Designing a minibinder against an Actinomycetes XRE-type DNA-binding protein

The binder covered a surface of this XRE-type DNA-binding protein where strands bearing aromatic and polar side chains met a helix and an aspartate-rich loop. All structures and binding effects described here came from computation, not experiment.

Target sequence: MRPSVFRVVAKRWDCGWELHIEDVGVTQVKRLNNAEETVRDYIALDRDLDPDSFDVEITPDVGEELGRGIAEAKRATADAERAQERAAKKNRRVAGLLRQAGLSGREIALVLMVSPQRVSQLLSPGDKSGLLRRYGGRDAGREEVPGDKRRLA

Starting binder, 88 residues: SEEEFEEELREKVKEIIEENFEKYLREFRRRFRRFRRRRGRRGRRGKSYLELAKQFVKGKFYTLIGEEYPKEIAFKIVDELVDEAFDQ

Co-folded model of the target and the binder:
């Protein structure tokens, strides 16, 4: 069986997108969201293949200036996601400590300046969130403590 | 003049397309029979016979003529020829 990954470059033009299929040919779509189906049909017709028997890799070619802008935007998004993950880890740790100190979910939400729903998420990661909901209030009691059956909101 | 150049280009492109259209349409029809069998009865969810014919034939002309191909002109001519063939 030939492993088939067909590489496609989508080039913008006045009336849509040219889909340059490496070693196969060129087809087109008006909107890029239709590109994969169109390419699969074209390849299947041209190469007498089952449309679902191969992979398609489509790369939009939007020019160097726009390409750099897109890459920069993707990098900024990734950086924001990493920063958000770090903040979530810190908030989870502090929410757990506040719970151990006896604060309610609403009090924790006020202290952390997040929604009560967010507090519930912060306190529910795996096994520790269930145990942390019970009690806090001892300095030595940062461990899971049996406790209150209150639900976090 | 620019107008004369565009008219000459259109006529040359039309000539190339008309000379090769029936060959590429016959090739499409042959390949479509196998294509349809492989996909089963997906016609209602997939592209129509007409749409697939247009895409296939346009691709063949792009390969024949290359990047200097005046795509807007050529695609319009192909669309018209396929529509005519389908109406017959």
């Amino acid at each position: 069986m030939r492993p088939s990954v067909f590489r496609v470059v989508a080039k913008r033009w006045d009336c849509g997108w040219e889909l340059h299929i490496e070693d196969v040919g060129v087809t087109q779509v008006k909107r890029l969201n239709n590109a994969e189906e169109t390419v699969r049909d074209y390849i299947a017709l041209d190469r007498d293949l089952d449309p679902d028997s191969f992979d398609v890799e489509i790369t939009p070619d939007v020019g160097e200036e726009l390409g750099r802008g897109i890459a920069e935007a993707k990098r900024a998004t990734a950086d924001a996601e990493r920063a958000q993950e770090r903040a979530a880890k810190k908030n989870r740790r502090v929410a757990g400590l506040l719970r151990q100190a006896g604060l309610s979910g609403r009090e924790i939400a006020l202290v952390l300046m997040v929604s009560p729903q967010r507090v519930s998420q912060l306190l529910s990661p795996g096994d520790k969130s269930g145990l942390l909901r019970r009690y806090g209030g001892r300095d030595a009691g940062r461990e899971e403590v049996p406790g209150d059956k209150r639900r976090l909101a | 003049s620019e107008e004369e150049f565009e008219e000459e280009l259109r006529e040359k492109v039309k000539e190339i397309i008309e000379e090769n259209f029936e060959k590429y349409l016959r090739e499409f029809r042959r390949r479509f029979r196998r294509f349809r069998r492989r996909r089963g009865r997906r016609g209602r969810r997939g592209k129509s016979y007409l749409e697939l014919a247009k895409q296939f034939v346009k691709g063949k002309f792009y390969t024949l003529i290359g990047e200097e191909y005046p795509k807007e002109i050529a695609f319009k001519i192909v669309d018209e020829l396929v529509d005519e063939a389908f109406d017959q």

Each variant was made from the parent, meaning the best design up to that point, and compared with it. Replacements were carried forward only where I say so.

The first variant was R36G/Y62K. Binder R36, in helix 1, had no steady contact, while Y62, in helix 2, lay against target E18, H20 and V26. With both in place, the binder was predicted to underperform the parent badly. No reliable pose emerged. Losing the aromatic ring or destabilizing the helix with glycine could each have been responsible.

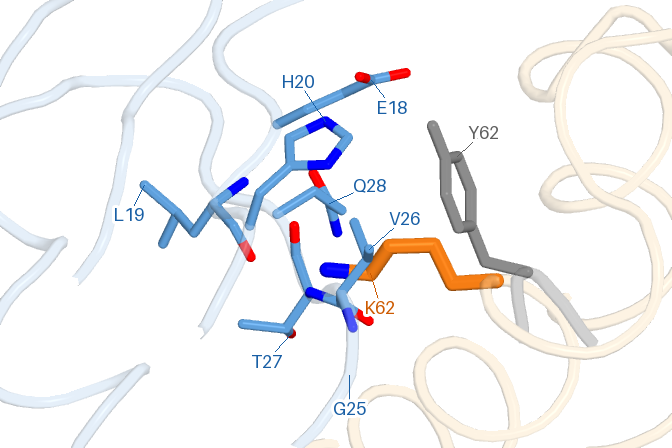
Y62K laid onto the parent's pose near target E18, H20 and V26, with the old side chain gray, the new one orange and target residues blue. The close-ups each come from a single predicted structure, whose polar contacts are dashed; the text follows the consensus of the predictions, so the two can differ.

E72D shortened a helix 3 residue that grazed target W13 and C15. The modelled hold was essentially unchanged. Aspartate still brushed W13, suggesting that length mattered little at this edge.

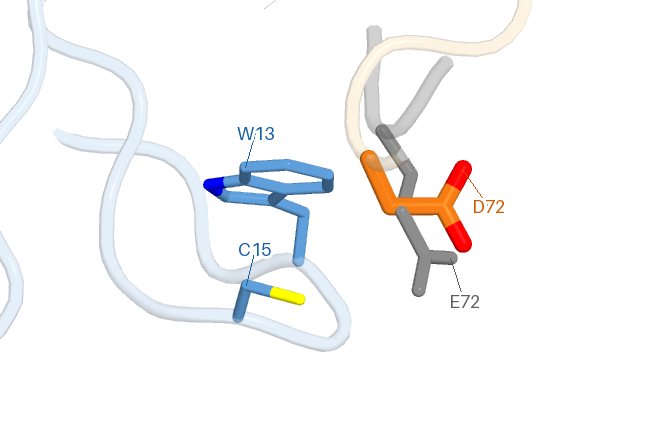
E72D beside target W13 and C15.

G59S added a side chain where helix 2 just reached target V26 and Y42. The binder was expected to bind far worse. It could not be placed with confidence, so perhaps serine fitted poorly among the neighbours it had in this parent.

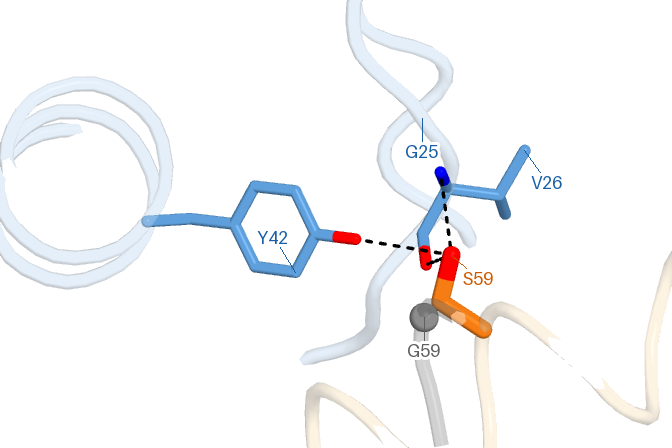
G59S near target G25, V26 and Y42.

R45Y/F75E changed a loop arginine that skimmed target E37 and a helix 3 phenylalanine resting on target W13 and Q28. The variant fell far below the parent in the predictions, with no dependable pose. I suspect the exchange of a ring for a charge beside tryptophan, although neither replacement was tried alone.

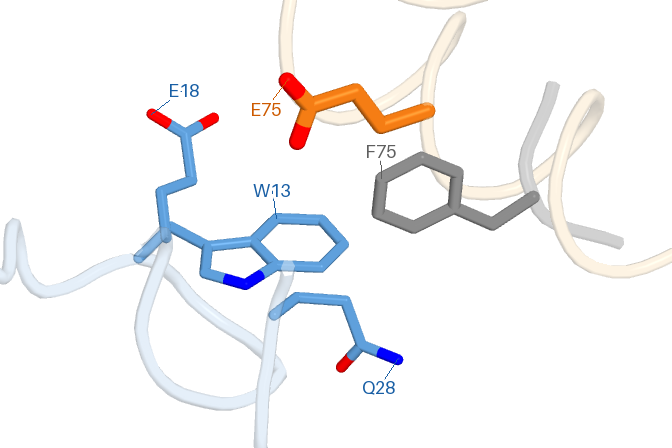
F75E laid onto the parent's pose near target W13, E18 and Q28.

R38W replaced a helix 1 arginine that lay along target D48, L49 and D50, making a salt bridge and a backbone hydrogen bond with D48. The predicted hold tightened, and R38W was carried forward. Tryptophan gave up those polar bonds but extended the contact to target P51, while binder R44 paired with target D52. A broad ring probably suited the proline and the loop around it.

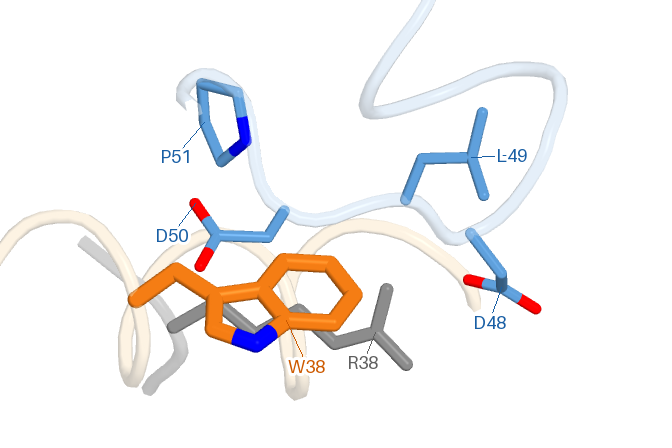
R38W against target D48, L49, D50 and P51.

F35H altered a helix 1 ring seated among target D41, A44, L45 and P51. Given histidine, the binder was predicted to bind worse. Only the L45 and P51 contacts survived, and two salt bridges elsewhere disappeared. The smaller, more polar ring apparently filled this largely nonpolar patch less well.

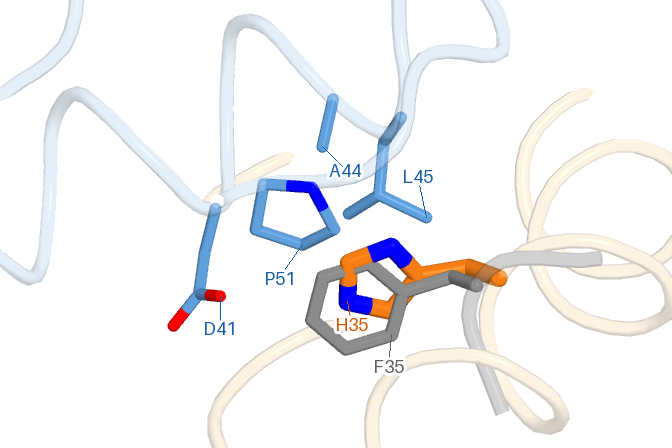
F35H among target D41, A44, L45 and P51.

R34H/E72D changed residues in slight contact with target D48 and C15, respectively. The binder was computed to trail the parent by a wide margin and had no convincing pose. Since E72D had been neutral earlier, losing arginine's charge near the acidic loop was the likelier cause.

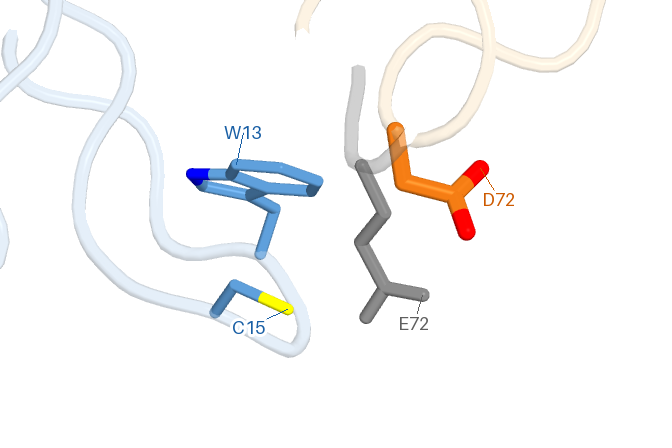
E72D, from R34H/E72D, near target W13 and C15.

G59S/Y62F revisited the glycine near target V26 and Y42, along with the tyrosine that touched target E18, H20 and V26 and hydrogen-bonded to E18. The modelled grip tightened, and both replacements entered the parent. Serine hydrogen-bonded to target T27 and met Y42, phenylalanine kept E18 and V26, and binder T63 bonded to the backbone of target V26. G59S alone had fared badly, so removing the tyrosine hydroxyl may have let helix 2 settle where serine could fit, although R38W was now present too.

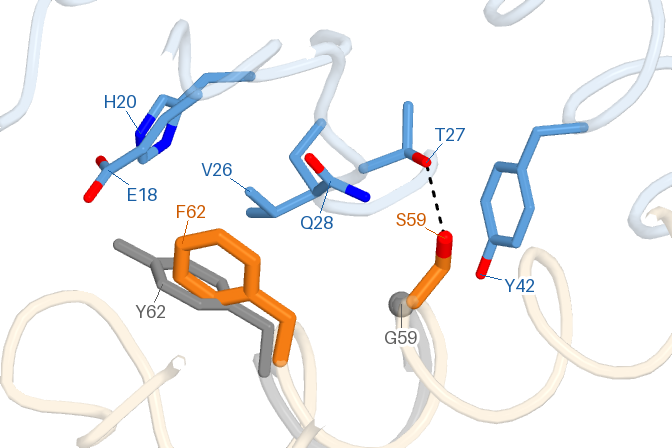
G59S/Y62F with target E18, H20, V26, T27, Q28 and Y42.

F32Y added a hydroxyl to a helix 1 ring at the fringe of target L45. Binding was expected to worsen. Tyrosine made the same slight contact, while binder T63 lost its contacts with target G25 and V26. Nothing at the replaced position explained the result.

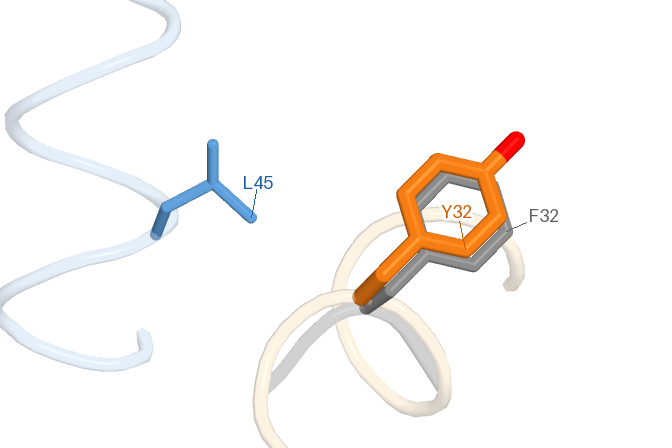
F32Y beside target L45.

L52V/K71R changed a helix 2 leucine lying against target D41 and a helix 3 lysine that touched target W13 and formed a salt bridge with E18. With these in place, the binder was predicted to do far worse than the parent. Arginine kept W13 and the bridge, whereas valine left D41 and only grazed target L45. That pointed tentatively to valine, which is shorter and less comfortable in a helix.

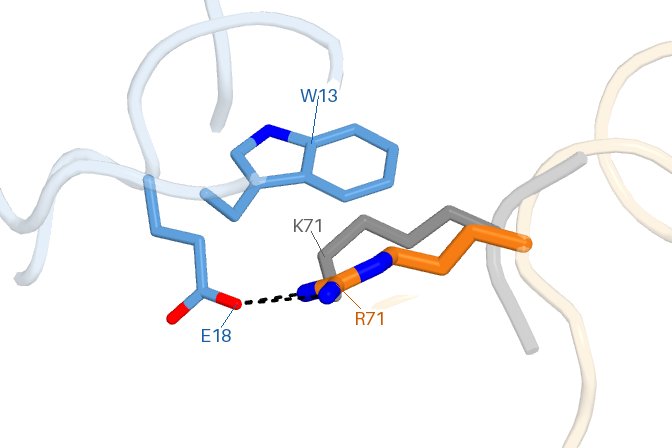
K71R beside target W13 and E18.

D79N neutralized a helix 3 residue with no consistent target contact. The computed hold grew firmer, and D79N was kept. Asparagine lightly met target W13 and Q28, binder F62 shifted from target E18 to Q28, and binder R34 took over from R31 in bridging to target D48. Shedding a negative charge near an acidic surface plausibly helped.

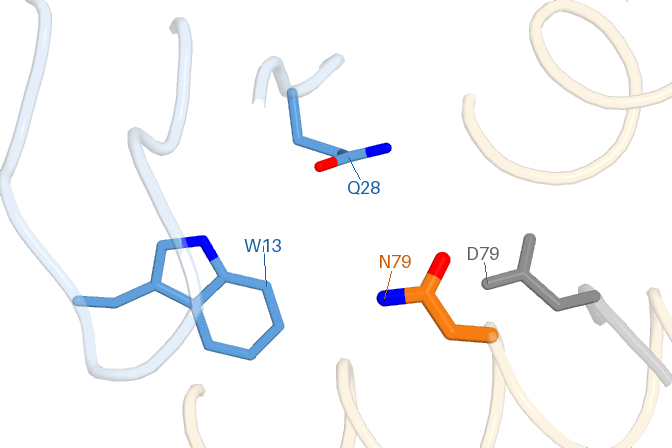
D79N near target W13 and Q28, with the old binder laid onto the new pose.

K60F/E72Y replaced a helix 2 lysine that leaned on target Y42 and paired with D46, plus a glutamate against target W13 and near D14. The binder was expected to bind much more weakly. Phenylalanine found no steady contact and tyrosine merely brushed target E18, so neither ring seemed to repay the lost interactions.

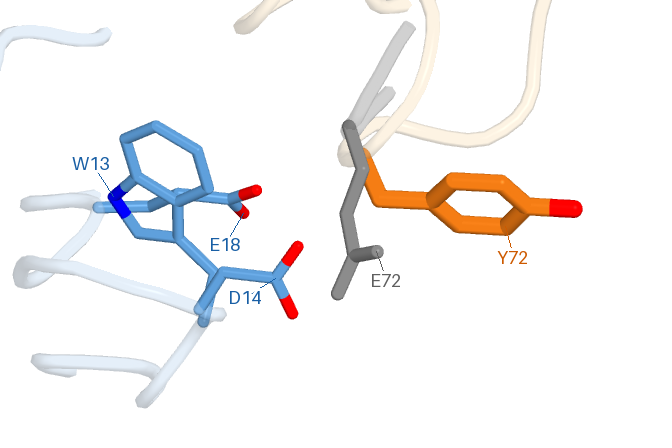
E72Y near target W13, D14 and E18.

F32Y/K71R combined two earlier replacements, at a ring that skimmed target L45 and a lysine now lying against target E18 and H20. This binder outperformed the parent in the predictions and took its place. Tyrosine remained marginal, while arginine kept both contacts and added a salt bridge to E18, despite approaching the positive target K11. The bridge may have helped, but K71R was never tried alone, and both replacements had appeared in losing variants.

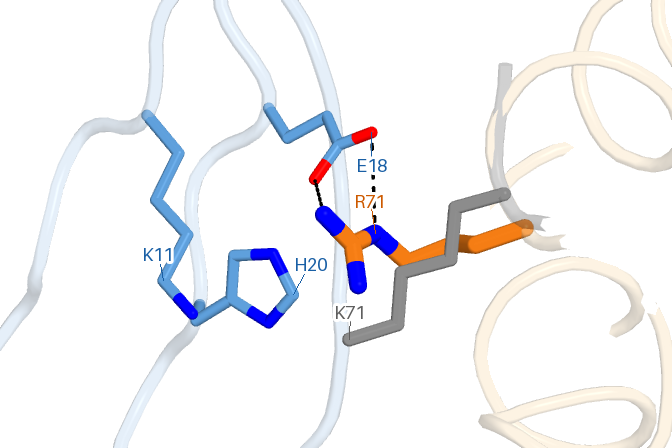
K71R among target K11, E18 and H20.

W38F/R39K changed the tryptophan covering target D48 through P51 and an arginine that bridged to target D41 and touched P51. The predicted hold stayed about the same. Phenylalanine still covered L49 through P51 and lysine kept the bridge, so a ring and a positive charge apparently sufficed.

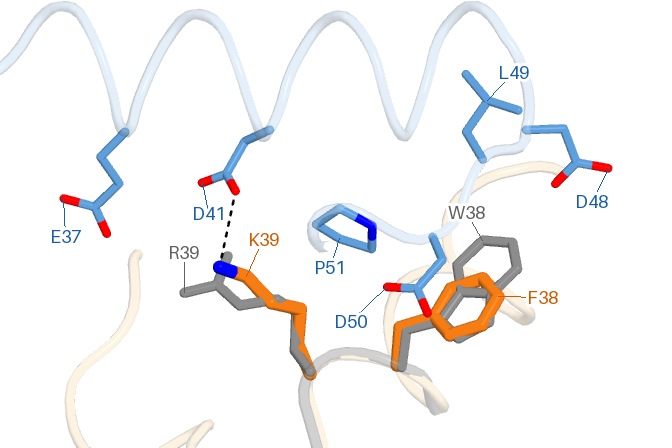
W38F/R39K with target D41 and the loop from D48 to P51.

R42K altered a helix 1 arginine paired with target D52. The binder was expected to bind about as well as before. Lysine made no lasting contact, suggesting that this bridge contributed little.

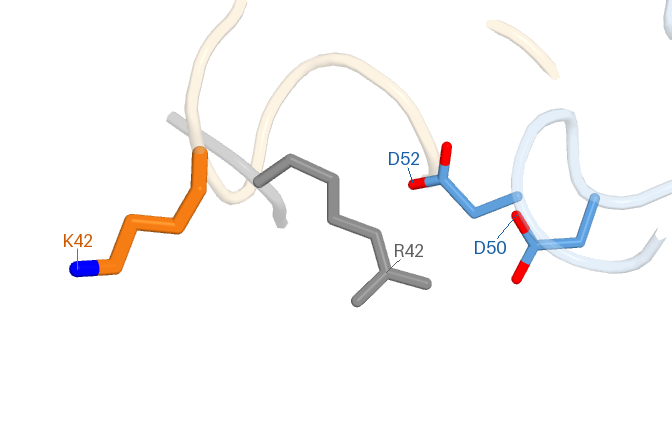
R42K near target D50 and D52.

G46Y/T63M replaced a loop glycine grazing target E37 and the threonine that touched target G25 and hydrogen-bonded to the V26 backbone. The binder was modelled as far inferior to the parent. Tyrosine found no steady partner, and methionine kept G25 but lost the bond. Either the missing hydroxyl or a less flexible loop could have been to blame.

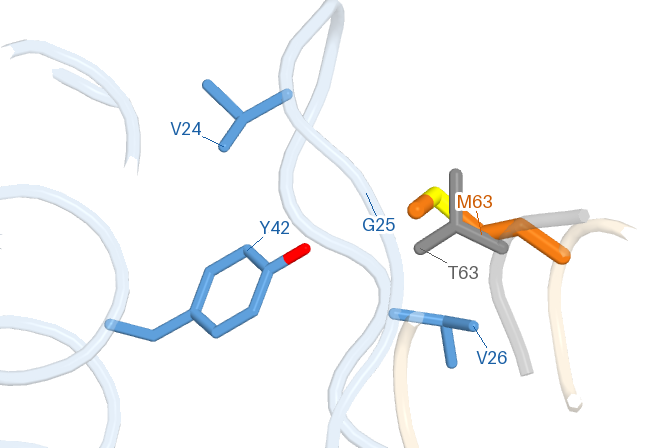
T63M near target V24, G25, V26 and Y42.

K60I changed only the lysine that met target Y42 and D46. The predicted hold loosened sharply. Isoleucine scarcely reached Y42 and could not form the salt bridge. Together with the K60F variant, this suggested that the site needed a long, positively charged side chain.

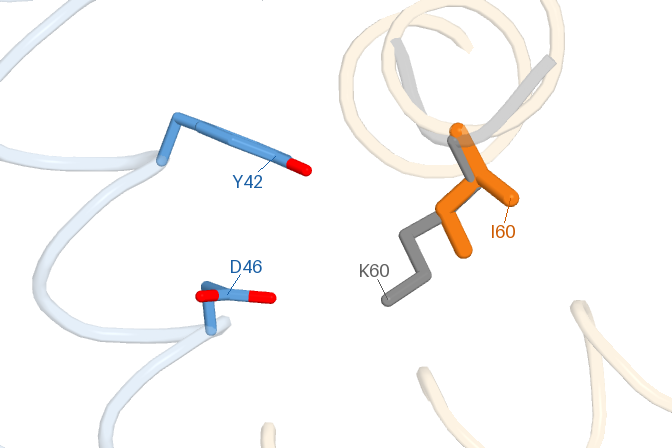
K60I beside target Y42 and D46.

W38H put a smaller ring in place of the tryptophan spanning target D48 through P51. Given this replacement, the binder was predicted to bind much as the parent did. Histidine retained D50 and P51, and binder F62 picked up target W13. All three rings tried here reached P51, which may have mattered more than their size.

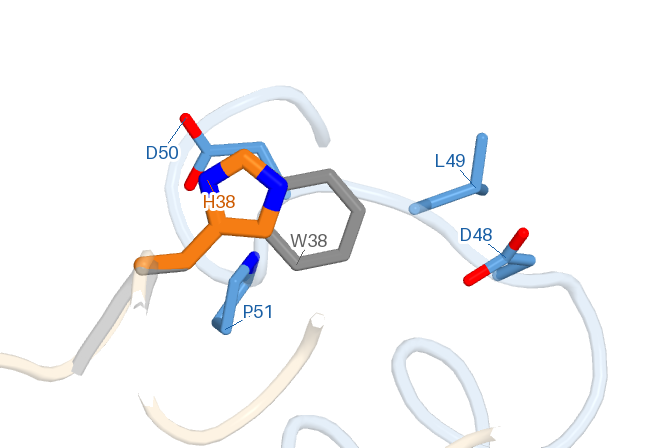
W38H near target D48, L49, D50 and P51.

The best design overall carried F32Y/R38W/G59S/Y62F/K71R/D79N. It was predicted to bind far better than the starting binder, with a confidently modelled interface.

Final sequence: SEEEFEEELREKVKEIIEENFEKYLREFRRRYRRFRRWRGRRGRRGKSYLELAKQFVKSKFFTLIGEEYPREIAFKIVNELVDEAFDQ

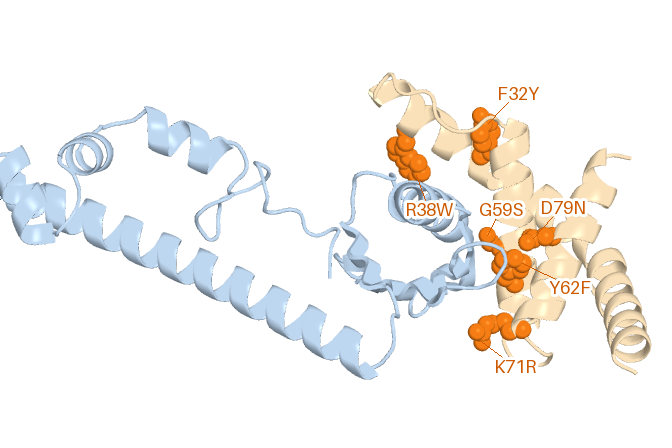
The whole final complex, with the target pale blue, the binder pale orange and side chains that differ from the start as orange spheres.

Along the target's helix and acidic loop, the predictions favored rings flanked by positive charges. That meant phenylalanine at binder position 35 against target A44, L45 and P51, a ring at binder position 38 over P51, lysine at 60 for target D46, and probably arginine at 34 for target D48 and leucine at 52 against target D41.

Across the strands, they favored binder S59 together with F62 near target T27, R71 (accompanied by Y32) facing target E18, and neutral N79, which hydrogen-bonded to target Q28 in the final model. Binder T63 at the target's backbone and F75 against target W13 also looked worth keeping, though that evidence came from paired replacements.

The predictions argued against hydrophobic replacements for binder K60 or histidine at 35, and less certainly against charges at 62 or 75. Conservative changes at 39, 42 and 72 were tolerated. Several replacements appeared in both losing and winning variants, so each is best judged alongside its partners and its parent.